# Side-chain swaps in a minibinder against co-chaperone p23

Target, co-chaperone protein p23 from a flowering plant (Mesangiospermae): MSRHPEVKWAQRTDKVFITVLLPDSKNAKVNLDPEGVFTFSANAGADNNLYELKLDLHDKVNVEESKINYGVRSIFCILEKAEKVWWKKLLRGDVKPPHYVKVDWDKWVDEDEESGQEVTKPDANKAEGDAKPEQAAGTSEK

Starting minibinder, 65 residues: SYAAYEAARRRRQKRKFRKFIRKMKRNPHIFSEGAIRYYERRIDGMNTPELADAMDPIMAELQAQ

Folding the sequences together gives this model.
Amino acid sequence: MSRHPEVKWAQRTDKVFITVLLPDSKNAKVNLDPEGVFTFSANAGADNNLYELKLDLHDKVNVEESKINYGVRSIFCILEKAEKVWWKKLLRGDVKPPHYVKVDWDKWVDEDEESGQEVTKPDANKAEGDAKPEQAAGTSEK
Amino acid sequence: SYAAYEAARRRRQKRKFRKFIRKMKRNPHIFSEGAIRYYERRIDGMNTPELADAMDPIMAELQAQ
């Protein structure tokens, strides 16, 4: 079986939060397309094993407005929904989510309580392992 | 402080779990009254990891509907 990192998610009407929990990963790469296909690959662990996952998201996303942060302990993604509507579940189709996909209870809100909750914890230092957010949008204009 | 942050975080998750207990009560064909009473008696003593571990399977059952 493929090795899969734990994934935590939560949503708002306009966005989806995805956290891929994989400490000290190497060559981490998220690919996101407008149809809502989210893929991840990285190497981690003493044996330099490959970790992969693919999420077929409930609906389309705005790749250009989505942000991906490659951190030391995790990869944190904020995906902008193409249509600003509440998703009944994370994955499209009539499939059960894998058991490595779990809710991010710190960020979770009910649809009727979207008015925000505090999702940040105290950070005593600058966690300099966070990479600059990357957008998957290609451009032909130079 | 970190202690105040963690206390606030646990309070927020307990509020979320209380909503889940209400949802469980509305679905007696899925969740037994014994399971509901078990959590009602224990929720105030649960820490943040215990709250998450309890909510994950409840959410999975609710989403299967």

The site is a target loop where two tryptophans, Trp105 and Trp108, lie among the acidic Asp106 and Asp110, with Asp112 and Glu113 in a helical stretch just beyond. Binder helix 1 runs along this surface and reaches target Thr120 to Pro122, while helix 3 also meets the tryptophans.

All structures and binding outcomes here are computed predictions, with nothing measured. Each design is built on and compared with the current lead, which at first is the starting minibinder. Swaps always refer to binder residues.

## Tyr5Phe/Phe20Ser/Met55Ala

On helix 1, Tyr5 lies against target Thr120, Lys121 and Pro122, and Phe20 covers both tryptophans. Met55 meets target Trp105 from helix 3. The variant is predicted to bind far less tightly than the current lead.

It has no reliable pose. Serine and alanine would remove much of the nonpolar surface around Trp105, a plausible cause, though the three swaps cannot be separated.

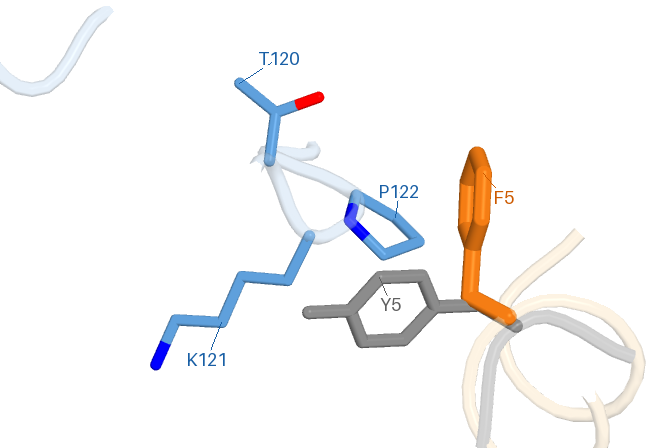
Tyr5Phe laid onto the earlier pose beside target Thr120, Lys121 and Pro122, with the old side chain gray, the new one orange and target residues blue. These views use one predicted model apiece and draw its polar contacts as dashes; the text counts only contacts that most of the models share.

## Lys16Arg/Asp56Leu

Lys16 on helix 1 rests on target Trp108 and hydrogen-bonds to the backbone of both tryptophans. Asp56 on helix 3 hydrogen-bonds to Trp105. In modelled binding, the variant falls far short of the current lead.

Its placement is uncertain. Leucine's side chain cannot hydrogen-bond, and arginine's broader tip may fit the target backbone poorly, so either could be responsible.

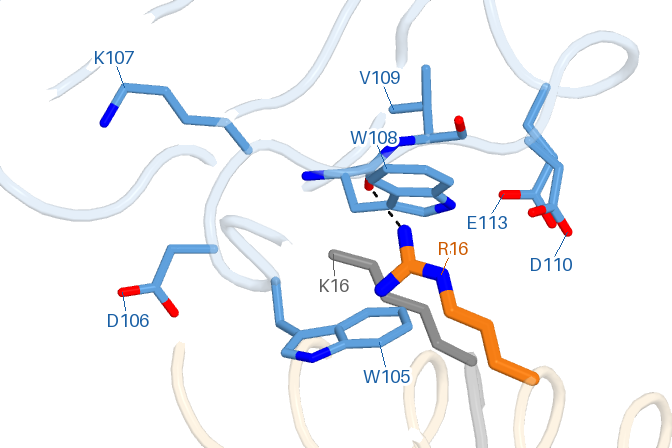
Lys16Arg near target Trp105, Trp108 and Asp110.

## Tyr5Arg/Asp56Ser

Arginine replaces the ring beside target Pro122, and serine replaces the aspartate bonded to target Trp105. The pair is predicted to reduce affinity.

No dependable complex emerges. Serine is polar but may be too short to reach Trp105, and losing the tyrosine could add to the cost.

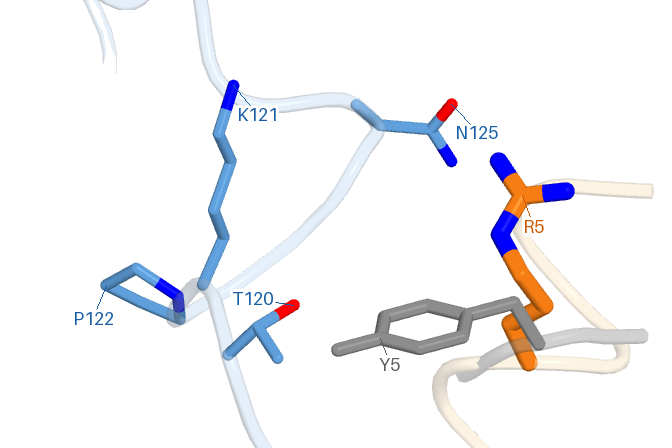
Tyr5Arg near target Thr120, Lys121, Pro122 and Asn125.

## Gln13Tyr

Gln13, midway along helix 1, hydrogen-bonds to target Asp106. For Gln13Tyr, computed binding is much higher, and this design becomes the current lead.

Tyrosine keeps a hydrogen bond to Asp106, also bonds to its backbone, and lies against both Asp106 and Trp105. A ring tipped with a hydroxyl probably suits this spot because it can serve an aromatic neighbour and an acidic one at once.

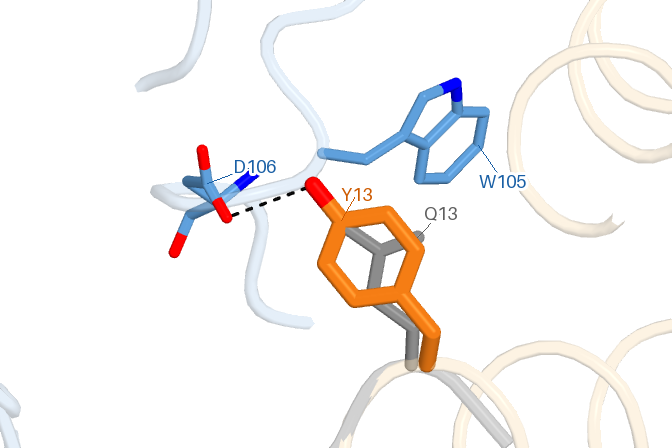
Gln13Tyr with target Trp105 and Asp106.

## Tyr2Trp/Arg9Tyr

Early in helix 1, Tyr2 touches target Pro122 and Arg9 forms a salt bridge with target Asp106. This variant is expected to bind much less tightly than the current lead.

Trp2 finds no lasting partner, Tyr9 offers Asp106 only a hydrogen bond, and binder Tyr13 no longer packs against that aspartate. New contacts from binder Ala52 to target Trp105 and binder Gln63 to target Pro97 do not compensate. A looser hold on Asp106 is the likely cost.

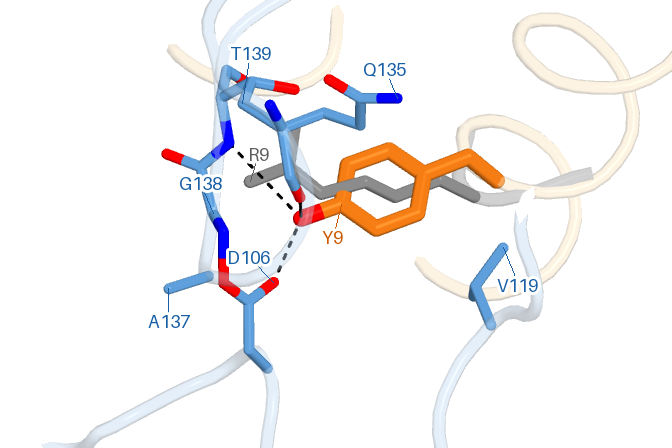
Arg9Tyr near target Asp106 and Val119, with the old binder laid onto the new pose.

## Tyr13Val/Phe20Met/Asp56Tyr

All three original residues contact target Trp105, and Tyr13 also holds target Asp106. The variant's predicted binding underperforms the current lead by a wide margin.

The binder cannot be placed with confidence. Valine lacks the ring and hydroxyl of Tyr13, and a tyrosine at 56 may be too bulky to reproduce the aspartate's hydrogen bond.

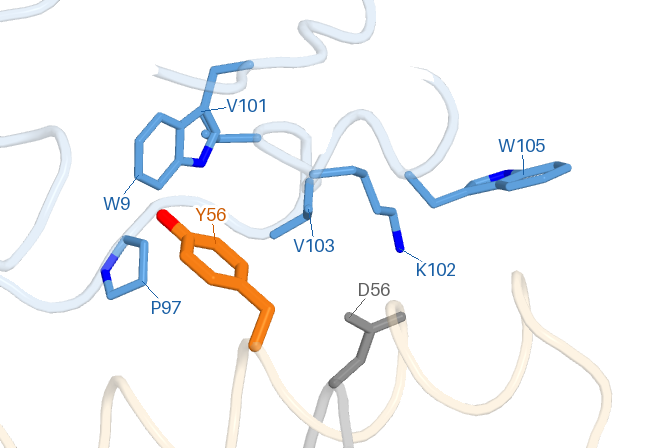
Asp56Tyr near target Lys102, Val103 and Trp105.

## Arg9Lys/Ala52Leu/Asp56Gly

Arg9 pairs with target Asp106. On helix 3, Ala52 grazes target Trp105 and Asp56 bonds to it. The combination is modelled as strongly affinity-reducing.

With no trustworthy pose, only chemistry suggests a reason. Lysine preserves the charge, whereas glycine removes a hydrogen-bonding side chain and tends to destabilize helices, making it a natural suspect.

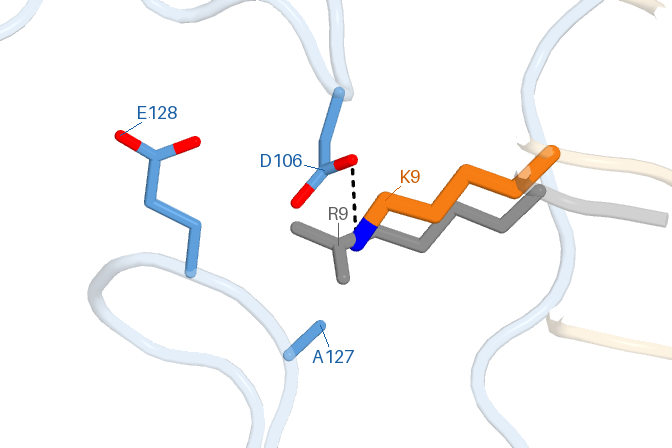
Arg9Lys near target Asp106, Ala127 and Glu128.

## Ala52Trp/Met55Glu/Met59Trp

These swaps share a face of helix 3, where Ala52 just reaches target Trp105, Met55 rests on it, and Met59 spans Trp105 and Trp108. Predicted binding is much lower.

The pose is unresolved. Two large rings may crowd the target's tryptophans, and glutamate puts a charge where a nonpolar contact was.

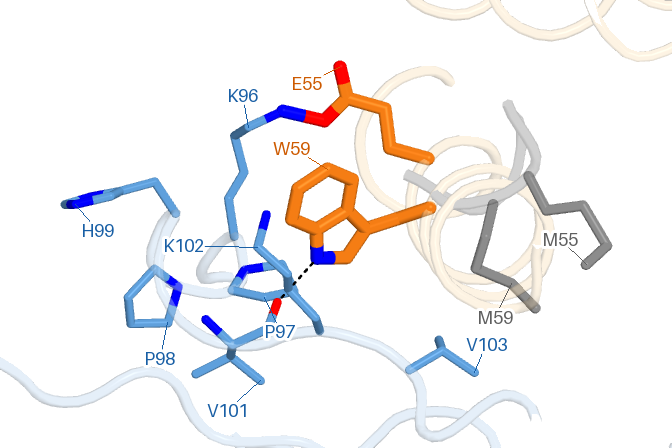
Met59Trp and Met55Glu near target Lys96, Pro97, Lys102 and Val103.

## Tyr5Ser/Tyr13Arg

Tyr5 sits against target Lys121 and Pro122, while Tyr13 spans target Trp105 and Asp106. The variant is computed to bind far more weakly than the current lead.

Ser5 makes no persistent contact. Arg13 still touches Trp105 and forms a salt bridge with Asp106, but loses the packing and backbone bond at that aspartate. Charge seems a poor substitute for tyrosine's fit, although Ser5 may share the blame.

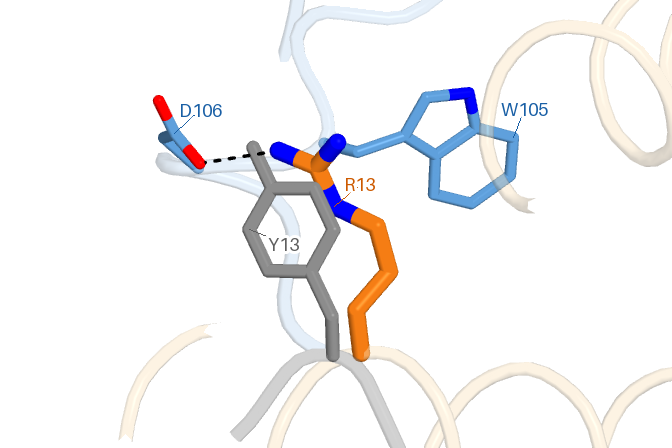
Tyr13Arg with target Trp105 and Asp106.

## Lys19Glu

Lys19 on helix 1 lies along target Glu113 and forms a salt bridge with it. With the charge reversed, predicted binding trails the current lead.

Glu19 sits close to the negative charges of target Asp110 and Glu113. Binder Lys23 loses its bridge to Asp110, and binder Lys16 takes one up while giving up its bonds to the tryptophan backbones. Repulsion at one position appears to disturb the neighbouring contacts too.

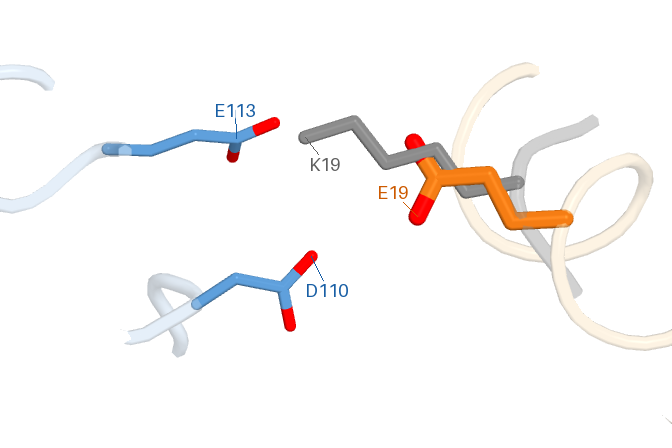
Lys19Glu with target Asp110 and Glu113.

## Arg12Phe/Lys19His/Phe20Tyr

Along helix 1, Arg12 touches target Val119, Lys19 pairs with target Glu113, and Phe20 rests on target Trp105. Together the swaps are predicted to lower affinity.

The binder shifts, and Phe12 only brushes Trp105 and Asp106. His19 hydrogen-bonds to Asp110, and Tyr20 stays on Trp105 while bonding to Trp108 and Asp110. These additions apparently fail to repay the lost salt bridge and the lost bond from binder Lys16 to the Trp105 backbone.

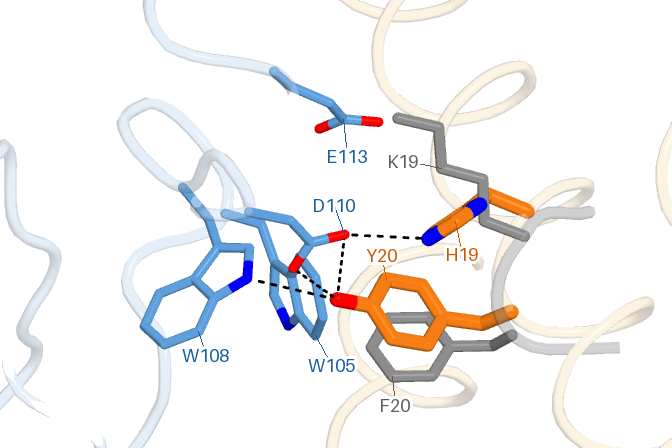
Phe20Tyr and Lys19His with target Trp105, Trp108, Asp110 and Glu113.

## Met55Ile

Met55 on helix 3 lies against target Trp105. For Met55Ile, modelled binding is much lower.

Isoleucine touches Trp105 as well, so the contacts do not explain the drop. Possibly the flexible, unbranched methionine fits the ring in a way that a branched side chain cannot.

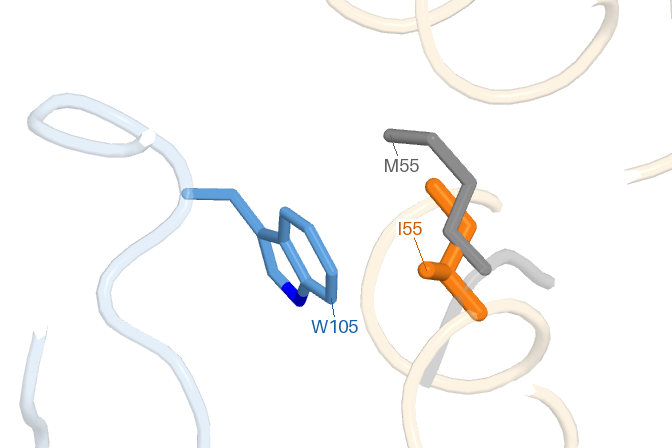
Met55Ile with target Trp105.

## Arg9Lys/Tyr13Gly/Ala52Phe

Arg9 and Tyr13 both hold target Asp106. Tyr13 also meets target Trp105, which Ala52 only skims. The variant is predicted to bind far less tightly than the current lead.

Lys9 keeps the salt bridge and Phe52 settles against Trp105, but Gly13 has no stable contact and binder Lys16 loses its bond to the Trp105 backbone. Removing the tyrosine is the likeliest cause.

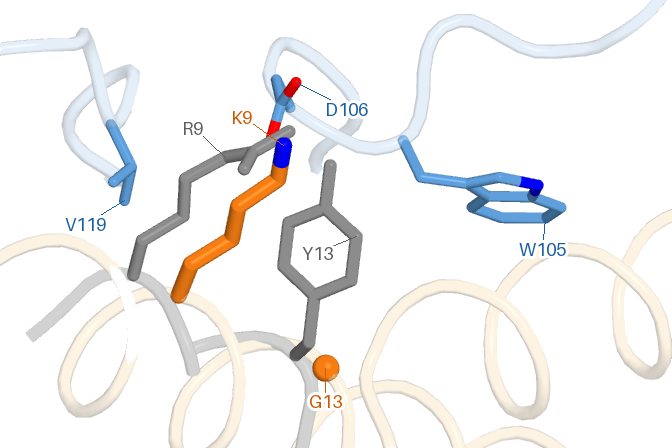
Arg9Lys and Tyr13Gly with target Trp105, Asp106 and Val119.

## Ser1Ile/Tyr5Glu/Lys19His

Ser1, at the binder's tip, has no regular partner. Tyr5 touches target Lys121 and Pro122, and Lys19 bridges to target Glu113. The variant's computed binding underperforms the current lead.

Neither Ile1 nor Glu5 engages the target steadily, and His19 only grazes Trp108 and Asp110. Histidine is shorter than lysine and mostly neutral, so it probably serves this acidic patch less well.

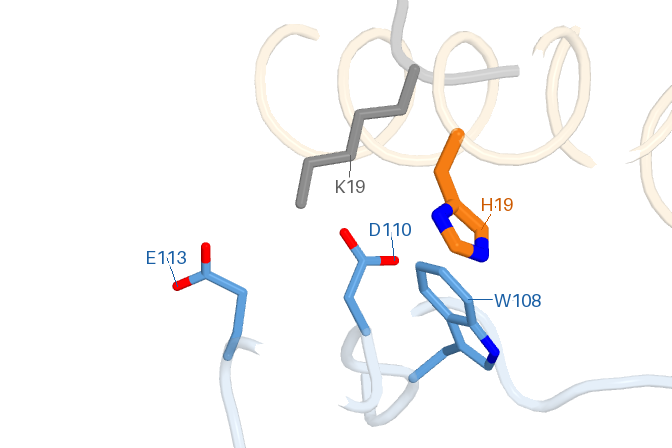
Lys19His with target Trp108, Asp110 and Glu113.

## Tyr2Phe/Tyr5Trp/Met59His

Tyr2 and Tyr5 both lean on target Pro122, while Met59 covers target Trp105 and Trp108. The set is predicted to enhance affinity, and all three swaps pass into the current lead.

Phe2 and Trp5 make no consistent contact here, and His59 lies against target Val103 and Trp105. That points to the compact histidine ring, which may fit well where the strand meets the loop, but no design tests it alone.

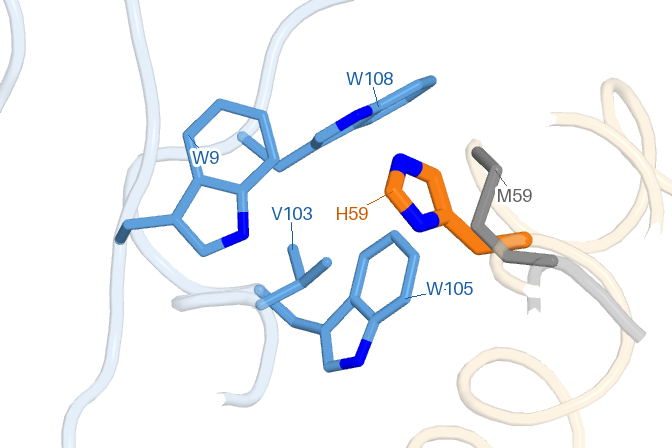
Met59His with the target's Trp9, Val103, Trp105 and Trp108.

## Phe20Leu/Asp56Asn

In the current lead, Phe20 touches both target tryptophans and Asp56 hydrogen-bonds to Trp105. For this pair, predicted binding is higher, and both swaps are carried forward.

Leu20 stays on Trp105. Asn56 keeps the Trp105 bond, adds one to the backbone of target Val103 and rests against target Lys102. Elsewhere, binder Arg9 gains packing with Asp106 and His59 with Trp108, while Lys16 stops packing against Trp108. An amide can donate as well as accept hydrogen bonds, which may explain the gain, though leucine's share is unknown.

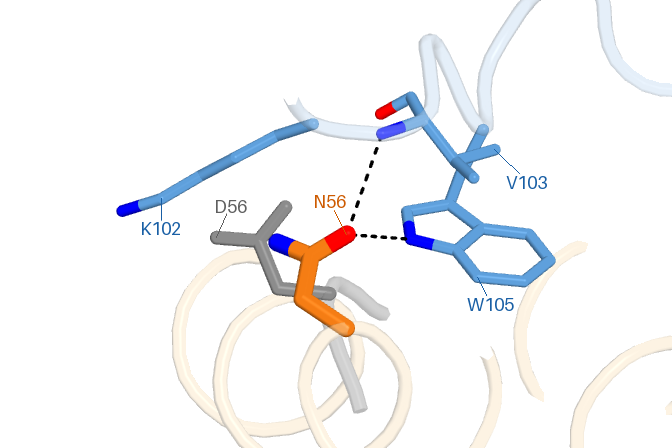
Asp56Asn with target Lys102, Val103 and Trp105.

## Glu61Asp

Glu61 on helix 3 has no lasting contact with the target. The variant is expected to bind about as tightly as the current lead, which stays unchanged.

Asp61 forms a salt bridge with target Lys96. Such pairs at the edge of an interface often add little, perhaps because water already satisfies both charges.

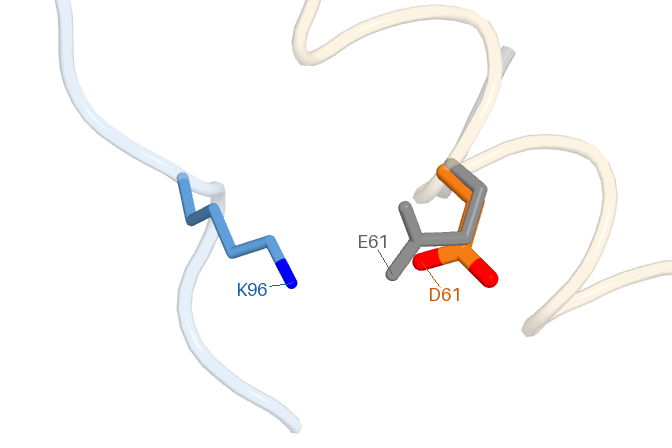
Glu61Asp with target Lys96.

## Arg12Met

In the current lead, Arg12 on helix 1 has no steady partner. The variant's modelled binding parallels the lead's, and the swap is not kept.

Met12 reaches target Asp106 as the binder shifts. A nonpolar side chain presumably gains little from touching a charged one.

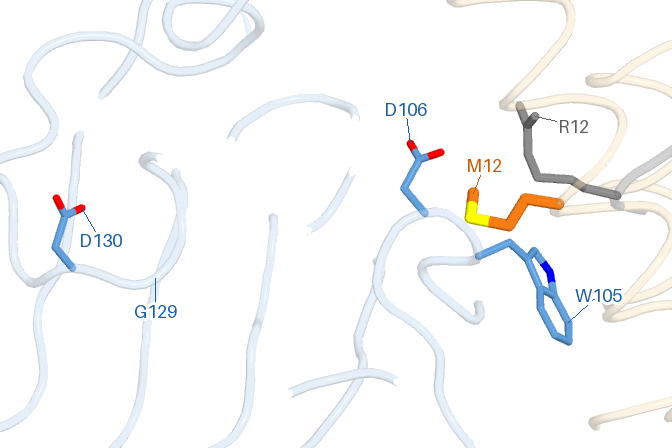
Arg12Met with target Trp105, Asp106, Gly129 and Asp130.

## Lys19His/Asn56Ile

Lys19 now forms salt bridges with target Asp110, Asp112 and Glu113, and Asn56 engages target Lys102, Val103 and Trp105. The pair is predicted to reduce affinity sharply.

No reliable pose results. Histidine would weaken the charge pairing and isoleucine would remove the hydrogen bonds, probably loosening both helices from the target at once.

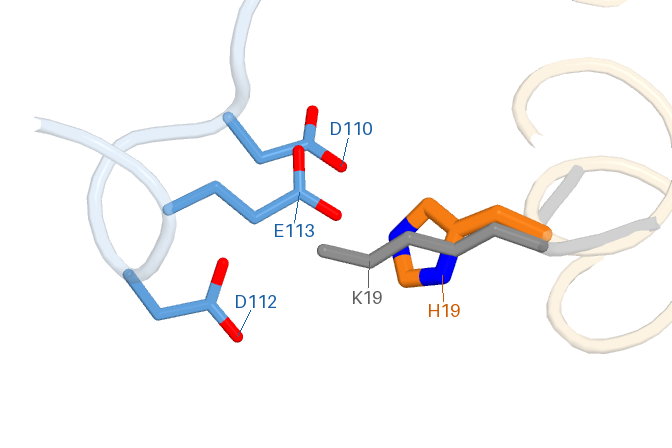
Lys19His laid onto the earlier design's pose beside target Asp110, Asp112 and Glu113.

## The resulting design

The best design overall carries Tyr2Phe/Tyr5Trp/Gln13Tyr/Phe20Leu/Asp56Asn/Met59His: SFAAWEAARRRRYKRKFRKLIRKMKRNPHIFSEGAIRYYERRIDGMNTPELADAMNPIHAELQAQ

It is predicted to bind far better than the starting minibinder, and its interface is modelled with confidence.

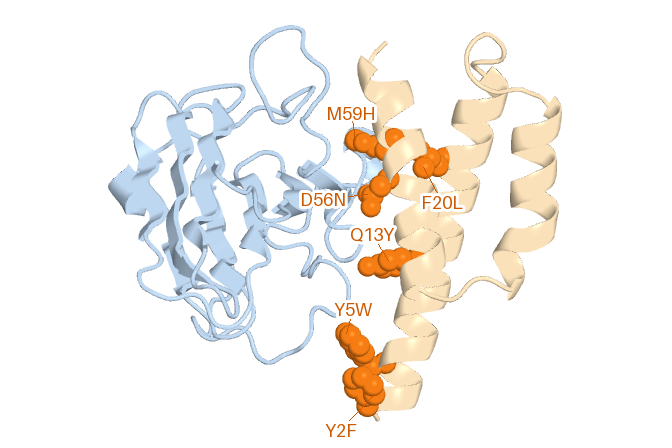
The whole final complex, with the target pale blue, the binder pale orange and side chains that differ from the start as orange spheres.

## What p23 wants from a binder

The predictions favor surrounding target Trp105 from two helices, with Tyr13 and Leu20 on helix 1 and Met55, Asn56 and His59 on helix 3. Single swaps give the clearest support to tyrosine at 13, which combines ring packing with hydrogen bonds to target Asp106, and to methionine at 55. Combined swaps suggest a nonpolar side chain at 20, a compact ring at 59 and an amide at 56 that reaches the target's Val103 backbone.

Around this core, they favor positive charge on helix 1: Arg9 for target Asp106, Lys19 for target Asp110, Asp112 and Glu113, and Lys23 for target Asp110, with Lys16 bonding to the tryptophan backbones. The rim seems less demanding. Binder positions 12 and 61 each tolerate a swap, and binder Trp5 ends up against target Lys132, without the original contact at Pro122.

The predictions disfavor an acid at 19 and isoleucine at 55. On the evidence of combined swaps, they also argue against histidine at 19, replacing Tyr13, and very small or hydrophobic residues at 56. An added contact is no assurance of better predicted binding, especially when it costs an existing salt bridge or backbone hydrogen bond.